The target is a DUF2513 domain-containing protein from Pseudomonas.

Target sequence: MVRDKNFAKSILQFVEMHDQSRGVNTDMAKLALINYPAMGDSFNYHLDLLVGGGYLRREFTADHAQSFLLLTWTGHDLLETL

Starting nanobody, numbered sequentially along its chain: QVQLQESGGGSVQAGGSLRLSCVASGSVLYIFYMDWYRQAPGKQRELVAGINVVGYTIYGDFVKGRFTISRDNAKNTVYLQMDSLKPEDTAVYYCAARVLISGDKVELYWGHGTQVTVSS

The predicted pose of the binder on its target:
Amino acid sequence: MVRDKNFAKSILQFVEMHDQSRGVNTDMAKLALINYPAMGDSFNYHLDLLVGGGYLRREFTADHAQSFLLLTWTGHDLLETL
Amino acid sequence: QVQLQESGGGSVQAGGSLRLSCVASGSVLYIFYMDWYRQAPGKQRELVAGINVVGYTIYGDFVKGRFTISRDNAKNTVYLQMDSLKPEDTAVYYCAARVLISGDKVELYWGHGTQVTVSS
């Protein structure tokens, strides 16, 4: 997998645009940002990079069935430079 | 409740250009992405280009560099600018959109298609 900065920006933008008190549902973000199922690995790859880098925070429900994405302070900063 | 209408198809000589349009109408709350697909006789439908809600674009390997997708959110319209057309581009071109209908209901809609014919 190769890092695509424009796609990573798409994830940050979507989370910023649709942020609610609990953040953005990860499954909904995936559905909104990938045009067909084969892109699912690219979404997971970029999400892992953004969470691992501290630009997004991922919070799971108690049963781990769902998760939500929150844009961090440094995530906002990164989005402004992209 | 959502309808997609393609336009701009037609006949053109090889090397020519066409611009396709697709307008989404009806009870549209939010459009996640809009895509163009094509299907030639005897072939499977294939992705030509797509554009998501934040403007990220994808292209099928065979069309990269010759076609450009763009989107006008105010008009719920997607465009496909097709340049340097080849006879192999002859197909019916379909618009598709993934649309949020209610708070958590997401549906995929297809247009009826527009014919593009490229002659030698």

Every structure and effect described here comes from a computed prediction, with no laboratory measurement behind it.

## Round 1: Y56S

The binder's Y56, in CDR2, hydrogen bonds to the target's D4 and packs against D4, N6 and F7. With Y56S in the binder, predicted affinity falls. The variant finds no reliable pose. Serine keeps a hydroxyl, but probably lacks the reach and surface of the ring.

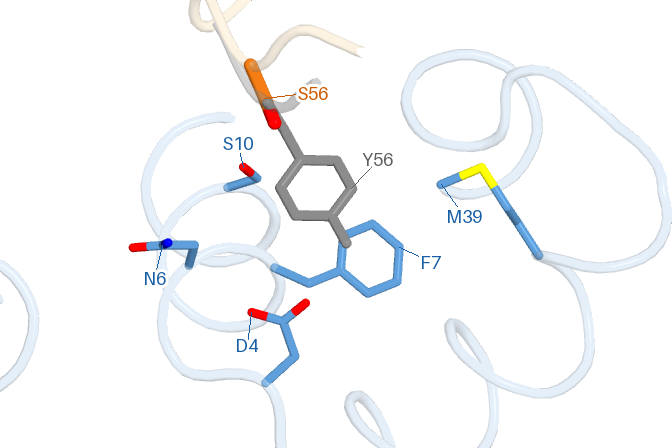
Y56S beside target D4, N6 and F7, with the old side chain gray, the new one orange and target residues blue. Dashes in these pictures mark polar contacts in a single prediction; the description keeps to bonds found in a majority of the models.

## Round 2: Y33L/G50P/Y56Q

Along with Y56, this round replaces CDR1's Y33, which lies against target I34 and N35 and hydrogen bonds to the N35 backbone, and CDR2's G50, which grazes N35. The short version for Y33L/G50P/Y56Q: worse predicted binding. No convincing complex emerges, and the three mutations cannot be judged separately.

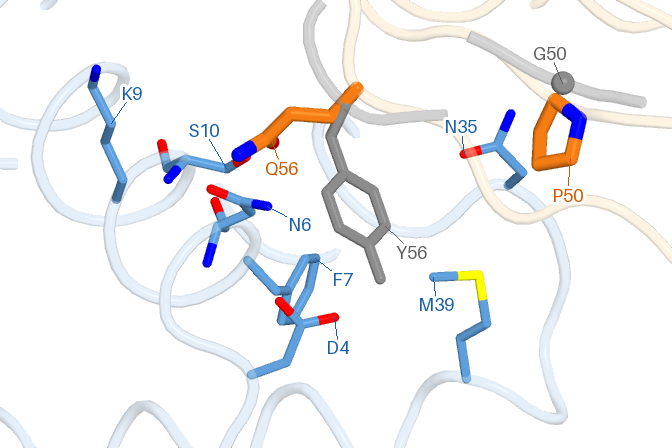
Y56Q and G50P, laid onto the earlier pose, near target D4, F7 and N35.

## Round 3: Y56E

Y56E puts an acid in place of the tyrosine that bonds to target D4. This variant is predicted to bind less strongly than the working design, still the starting sequence. Its placement is uncertain, but glutamate would plausibly repel D4 while giving up the aromatic contact with F7.

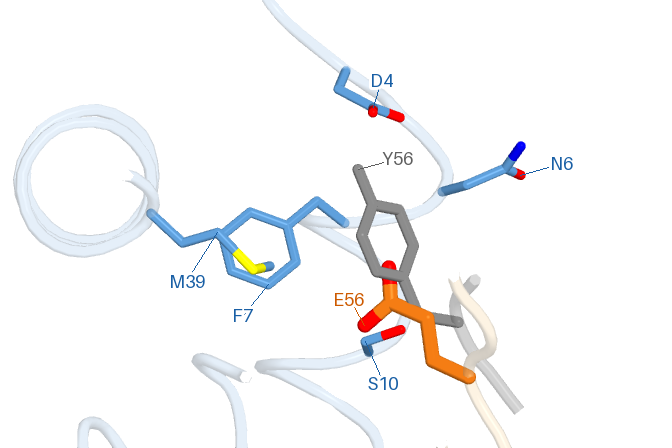
Y56E with target D4, N6 and F7.

## Round 4: Y56R/I58Y/D104S

Besides Y56, these mutations replace CDR2's I58, which rests on target N35, Y36 and M39, and CDR3's D104, which brushes M28. The variant is expected to bind more weakly than the working design. It has no dependable pose. Arginine could in principle pair with D4, but any such benefit fails to carry this combination.

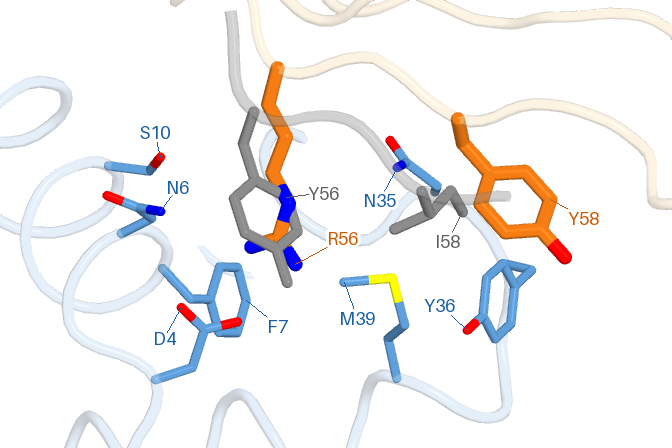
Y56R and I58Y near target D4, F7, Y36 and M39.

## Round 5: Y30V/F32N/N52S

In CDR1, Y30 hydrogen bonds to target H18, and F32 covers M28 and A32. In CDR2, N52 bonds to the backbone of target L33. Once Y30V/F32N/N52S is introduced, the predicted interaction weakens. The binder cannot be placed with confidence, perhaps because three contacting side chains shrink at once.

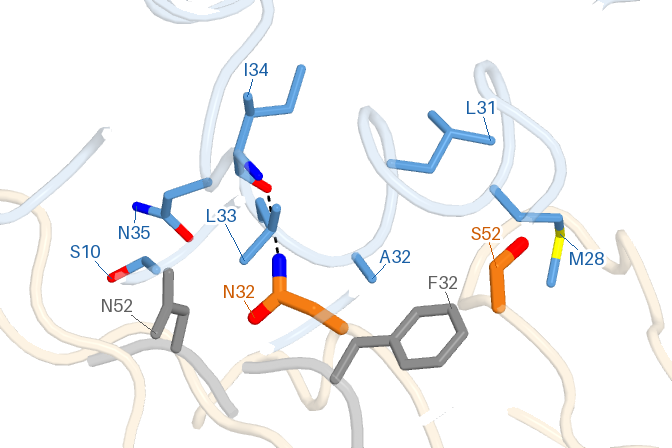
F32N and N52S near target M28, A32 and L33.

## Round 6: F32V

F32V alone changes the ring that lies on target M28 and A32. With valine there, computed affinity drops. The pose is again unresolved. Valine is hydrophobic too, so this patch probably calls for size or flatness as well.

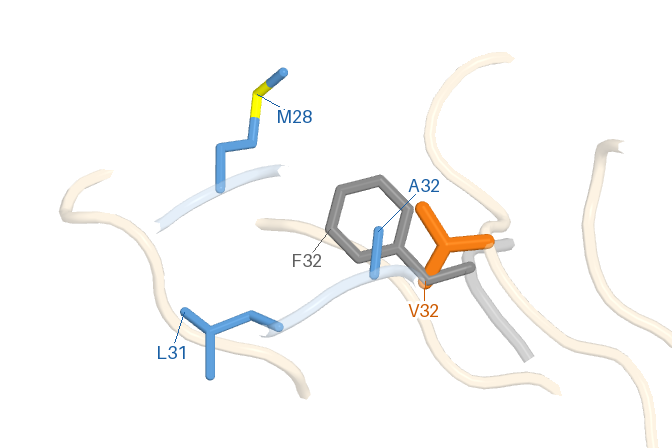
F32V with target M28, L31 and A32.

## Round 7: Y33I/N52F/G55R

The binder's Y33 and N52 hydrogen bond to the target backbone at N35 and L33, while G55 in CDR2 makes no lasting contact. In short, Y33I/N52F/G55R is predicted to bind far worse. No trustworthy pose results. Neither isoleucine nor phenylalanine offers a side-chain hydrogen bond, though the loss of glycine's flexibility could also matter.

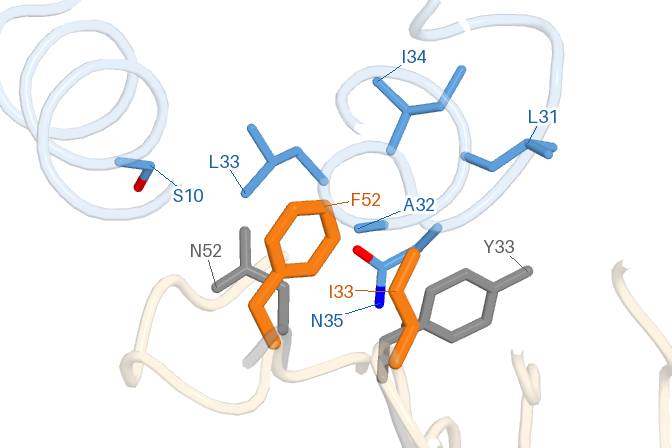
Y33I and N52F, laid onto the earlier pose, near target L33, I34 and N35.

## Round 8: Y33P

Y33P replaces the tyrosine that packs on target I34 and N35 and bonds to the N35 backbone. As modelled, this variant binds far more strongly than the working design, and it is carried forward.

Proline gives up the hydrogen bond but touches target A32 as well as I34 and N35. Its neighbors gain too: binder F32 reaches target L31, and binder V53 packs on target A32 and forms a backbone-to-backbone hydrogen bond with it. The compact, rigid ring probably lets both loops settle closer to the target.

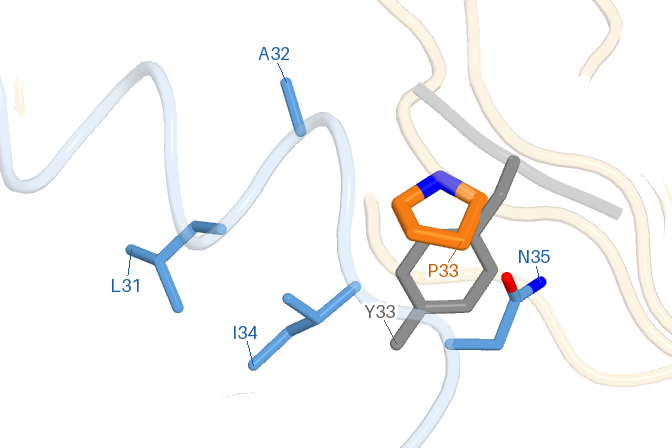
Y33P with target A32, I34 and N35.

## Round 9: F32W

In the working design, F32 now rests on target L31 and A32. The F32W variant is expected to show weaker binding. Tryptophan keeps both contacts and adds M28, but binder V53 loses its backbone bond to A32. The larger ring may gain surface at some cost to the fit next door.

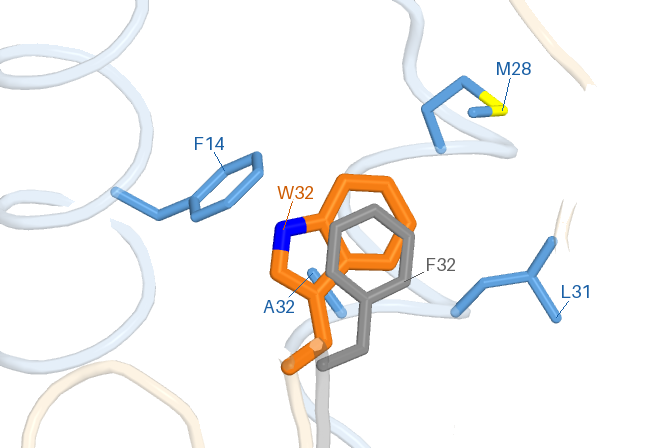
F32W with target M28, L31 and A32.

## Round 10: F32L

F32L puts an aliphatic side chain in place of the same ring on target L31 and A32. Once it is introduced, the modelled interaction weakens sharply.

Leucine touches only A32. Binder P33 loses target I34, and V53 loses both its packing and its bond to A32, while binder L100 picks up M28. As with valine, the result suggests that an aromatic ring here helps seat the surrounding residues.

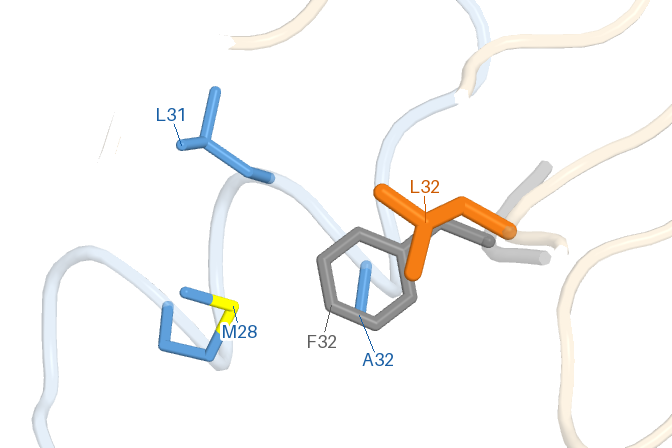
F32L with target M28, L31 and A32.

## Round 11: F32W/V53I/I58V

Binder F32 contacts target L31 and A32, V53 packs on F14 and A32 with a backbone bond to the latter, and I58 lies on N35, Y36 and M39. With F32W/V53I/I58V in place, predicted affinity declines.

W32 spreads across target F14, M28, L31 and A32, but I53 retains only F14. V58 keeps isoleucine's partners, and binder Y56 gains M39. Two enlarged side chains may compete for the space around F14 and A32, although tryptophan alone also fares worse.

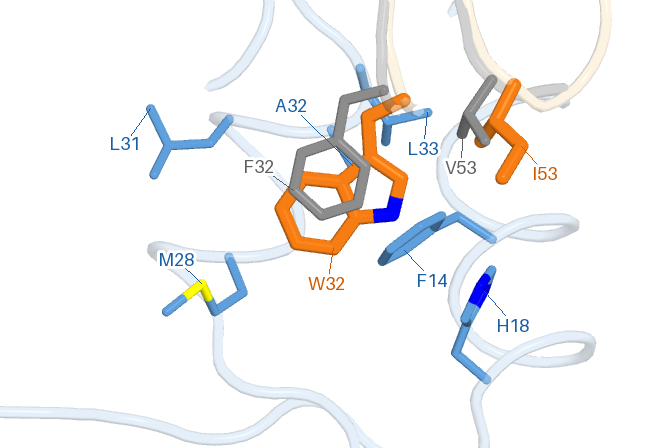
F32W and V53I near target F14, M28, L31 and A32.

## Round 12: I58V

I58V by itself trims one carbon from the side chain on target N35, Y36 and M39. The short version: about the same predicted binding, so the working design keeps isoleucine. Valine holds all three contacts, and binder Y56 reaches M39. The extra carbon appears dispensable.

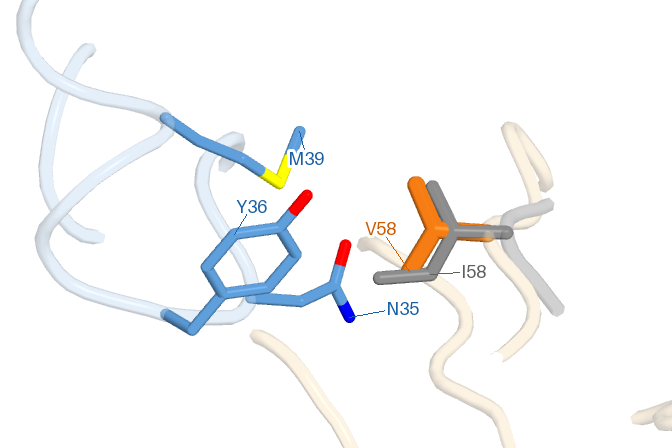
I58V with target N35, Y36 and M39.

## Round 13: P33Y/I58L/D104A

Binder P33 sits on target A32, I34 and N35, I58 on N35, Y36 and M39, and D104 at the edge of M28. The P33Y/I58L/D104A variant is computed to bind far less strongly than the working design.

The restored tyrosine misses A32, and the contacts that F32 and V53 gained with proline disappear. L58 loses N35, and A104 has no steady partner. Undoing round 8 is a plausible main cause, though the other mutations may contribute.

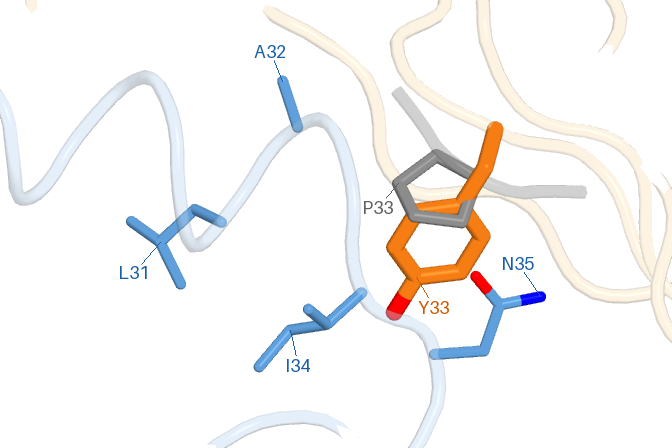
P33Y with target A32, I34 and N35.

## Round 14: R98I

R98, in the binder's CDR3, hydrogen bonds to the backbone of target L31 and I34 and packs on L31. The R98I variant is expected to bind more weakly than the working design. Isoleucine only skims L31. Exposed backbone carbonyls suit a long hydrogen-bond donor, a role that a short hydrocarbon cannot fill.

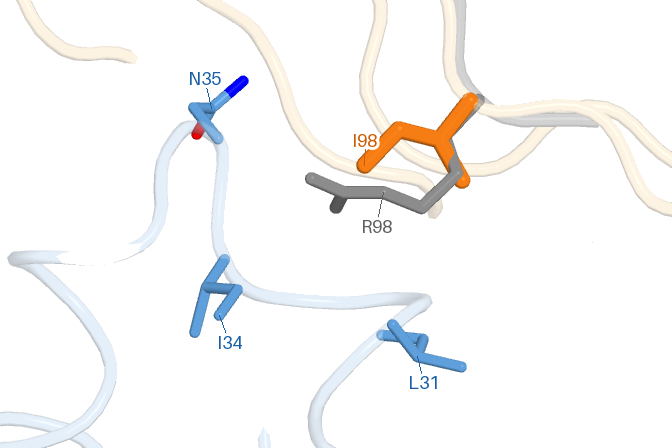
R98I with target L31, I34 and N35.

## Round 15: F32W/I58V/L108D

Binder F32 packs on target L31 and A32, and I58 on N35, Y36 and M39, while CDR3's L108 has no regular contact. Once F32W/I58V/L108D is introduced, the predicted interaction strengthens, and all three mutations join the working design.

W32 covers target F14, M28, L31 and A32, V58 keeps its partners, and binder Y56 adds M39. Binder V53 loses its backbone bond to A32, V106 loses L31, and D108 stays clear of the target. The contacts do not explain the gain: F32W alone fares worse, I58V alone is neutral, and L108D is untested alone. The credit belongs to the combination.

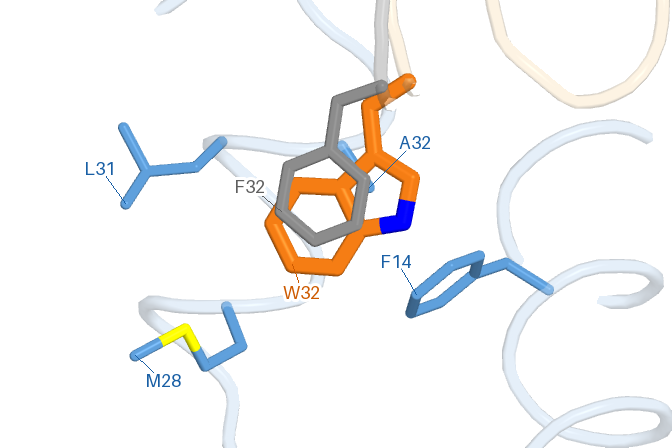
F32W with target F14, M28, L31 and A32.

## Round 16: Y30E

In the current working design, Y30 leans on target H18 without a hydrogen bond. With Y30E in the binder, predicted affinity rises, and the mutation is kept. Glutamate maintains the packing and adds a hydrogen bond to H18. A flexible carboxylate probably suits the imidazole better, especially if the histidine carries some positive charge.

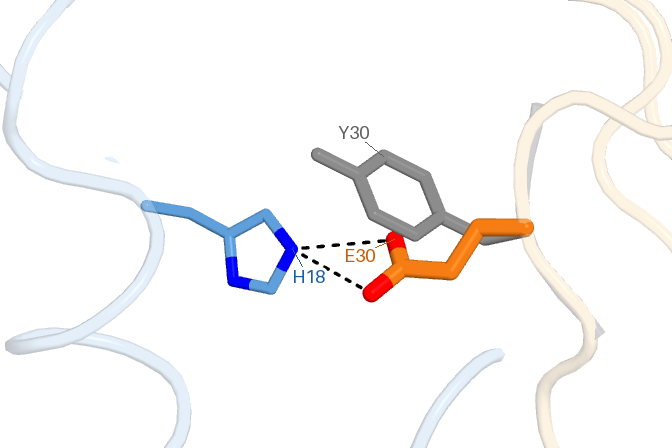
Y30E with target H18.

## Round 17: Y56D

Binder Y56 now bonds to target D4 and packs on D4, N6, F7 and M39. The verdict on Y56D: much worse predicted binding.

Aspartate trades all of this for a hydrogen bond to target S10. Binder V54 slips from Q13 and F14 onto L33, and P33 loses I34. Charge repulsion with D4 may contribute, but neutral serine also fares worse here, which points to the missing ring as the shared problem.

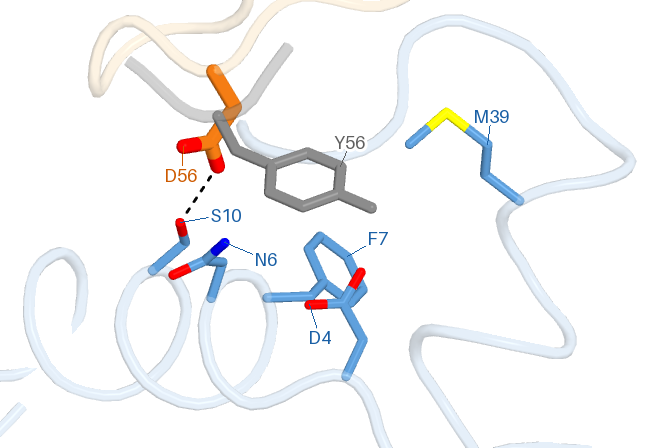
Y56D with target D4, F7, S10 and M39.

## Round 18: N52L/G103E/D104K

Binder N52 packs on target L33 and bonds to its backbone, while G103 and D104 in CDR3 lightly touch M28. As modelled, N52L/G103E/D104K binds far less strongly than the working design.

Leucine keeps the packing without the hydrogen bond. Binder I51 loses a backbone bond to target N35, P33 loses I34, and V53 loses A32. E103 and K104 remain peripheral, so suspicion falls on N52L, though it is not tested alone.

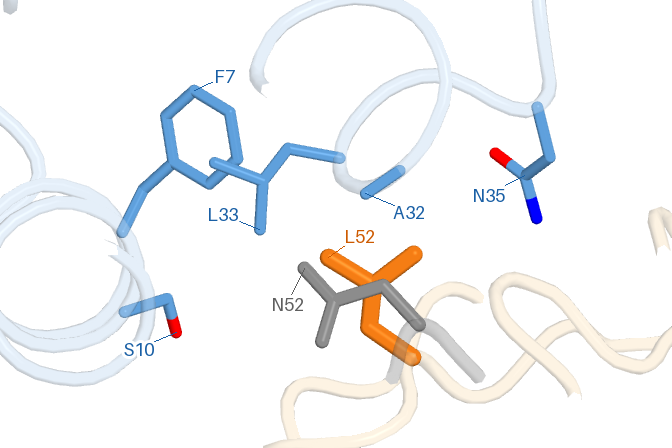
N52L with target A32, L33 and N35.

## Round 19: D104G

D104G removes a binder side chain that only grazes target M28. The variant is expected to bind on par with the working design, which stays unchanged. Glycine is just as marginal a contact, and binder V54 loses target F14 at no evident cost. The aspartate appears to contribute little.

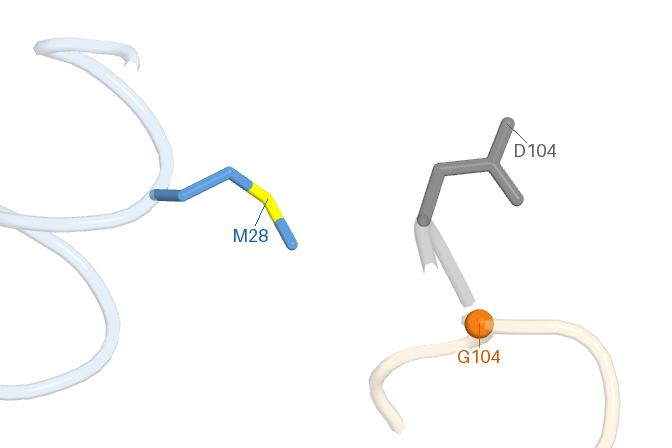
D104G with target M28.

## What the target wants

The best design is that of round 16, carrying Y30E/F32W/Y33P/I58V/L108D. It has a confidently modelled interface and is predicted to bind far better than the starting nanobody.

Final sequence: QVQLQESGGGSVQAGGSLRLSCVASGSVLEIWPMDWYRQAPGKQRELVAGINVVGYTVYGDFVKGRFTISRDNAKNTVYLQMDSLKPEDTAVYYCAARVLISGDKVEDYWGHGTQVTVSS

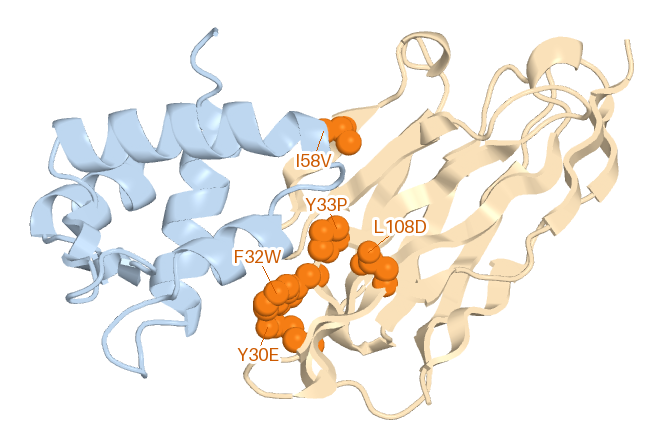
The final complex, with the target pale blue, the binder pale orange and the side chains that differ from the start as orange spheres.

The predictions favor a close fit around target L31 to N35. Proline at binder position 33 gives the largest gain, apparently by helping its neighbors pack. Position 32 needs an aromatic ring: phenylalanine serves, and tryptophan comes out ahead only in the company of I58V and L108D. The target's backbone along this stretch is best met by hydrogen-bond donors, with R98 supported directly and N52 only through combined mutations.

Around that center, the predictions favor tyrosine at binder position 56 against target D4, N6 and F7, glutamate at 30 against H18, and valine or isoleucine at 58 against N35, Y36 and M39. Binder position 104 tolerates the loss of its side chain. The changes to avoid are small or acidic residues at 56, aliphatic ones at 32, a return to tyrosine at 33, and hydrophobic replacements for the side chains at 98 and, less certainly, 52.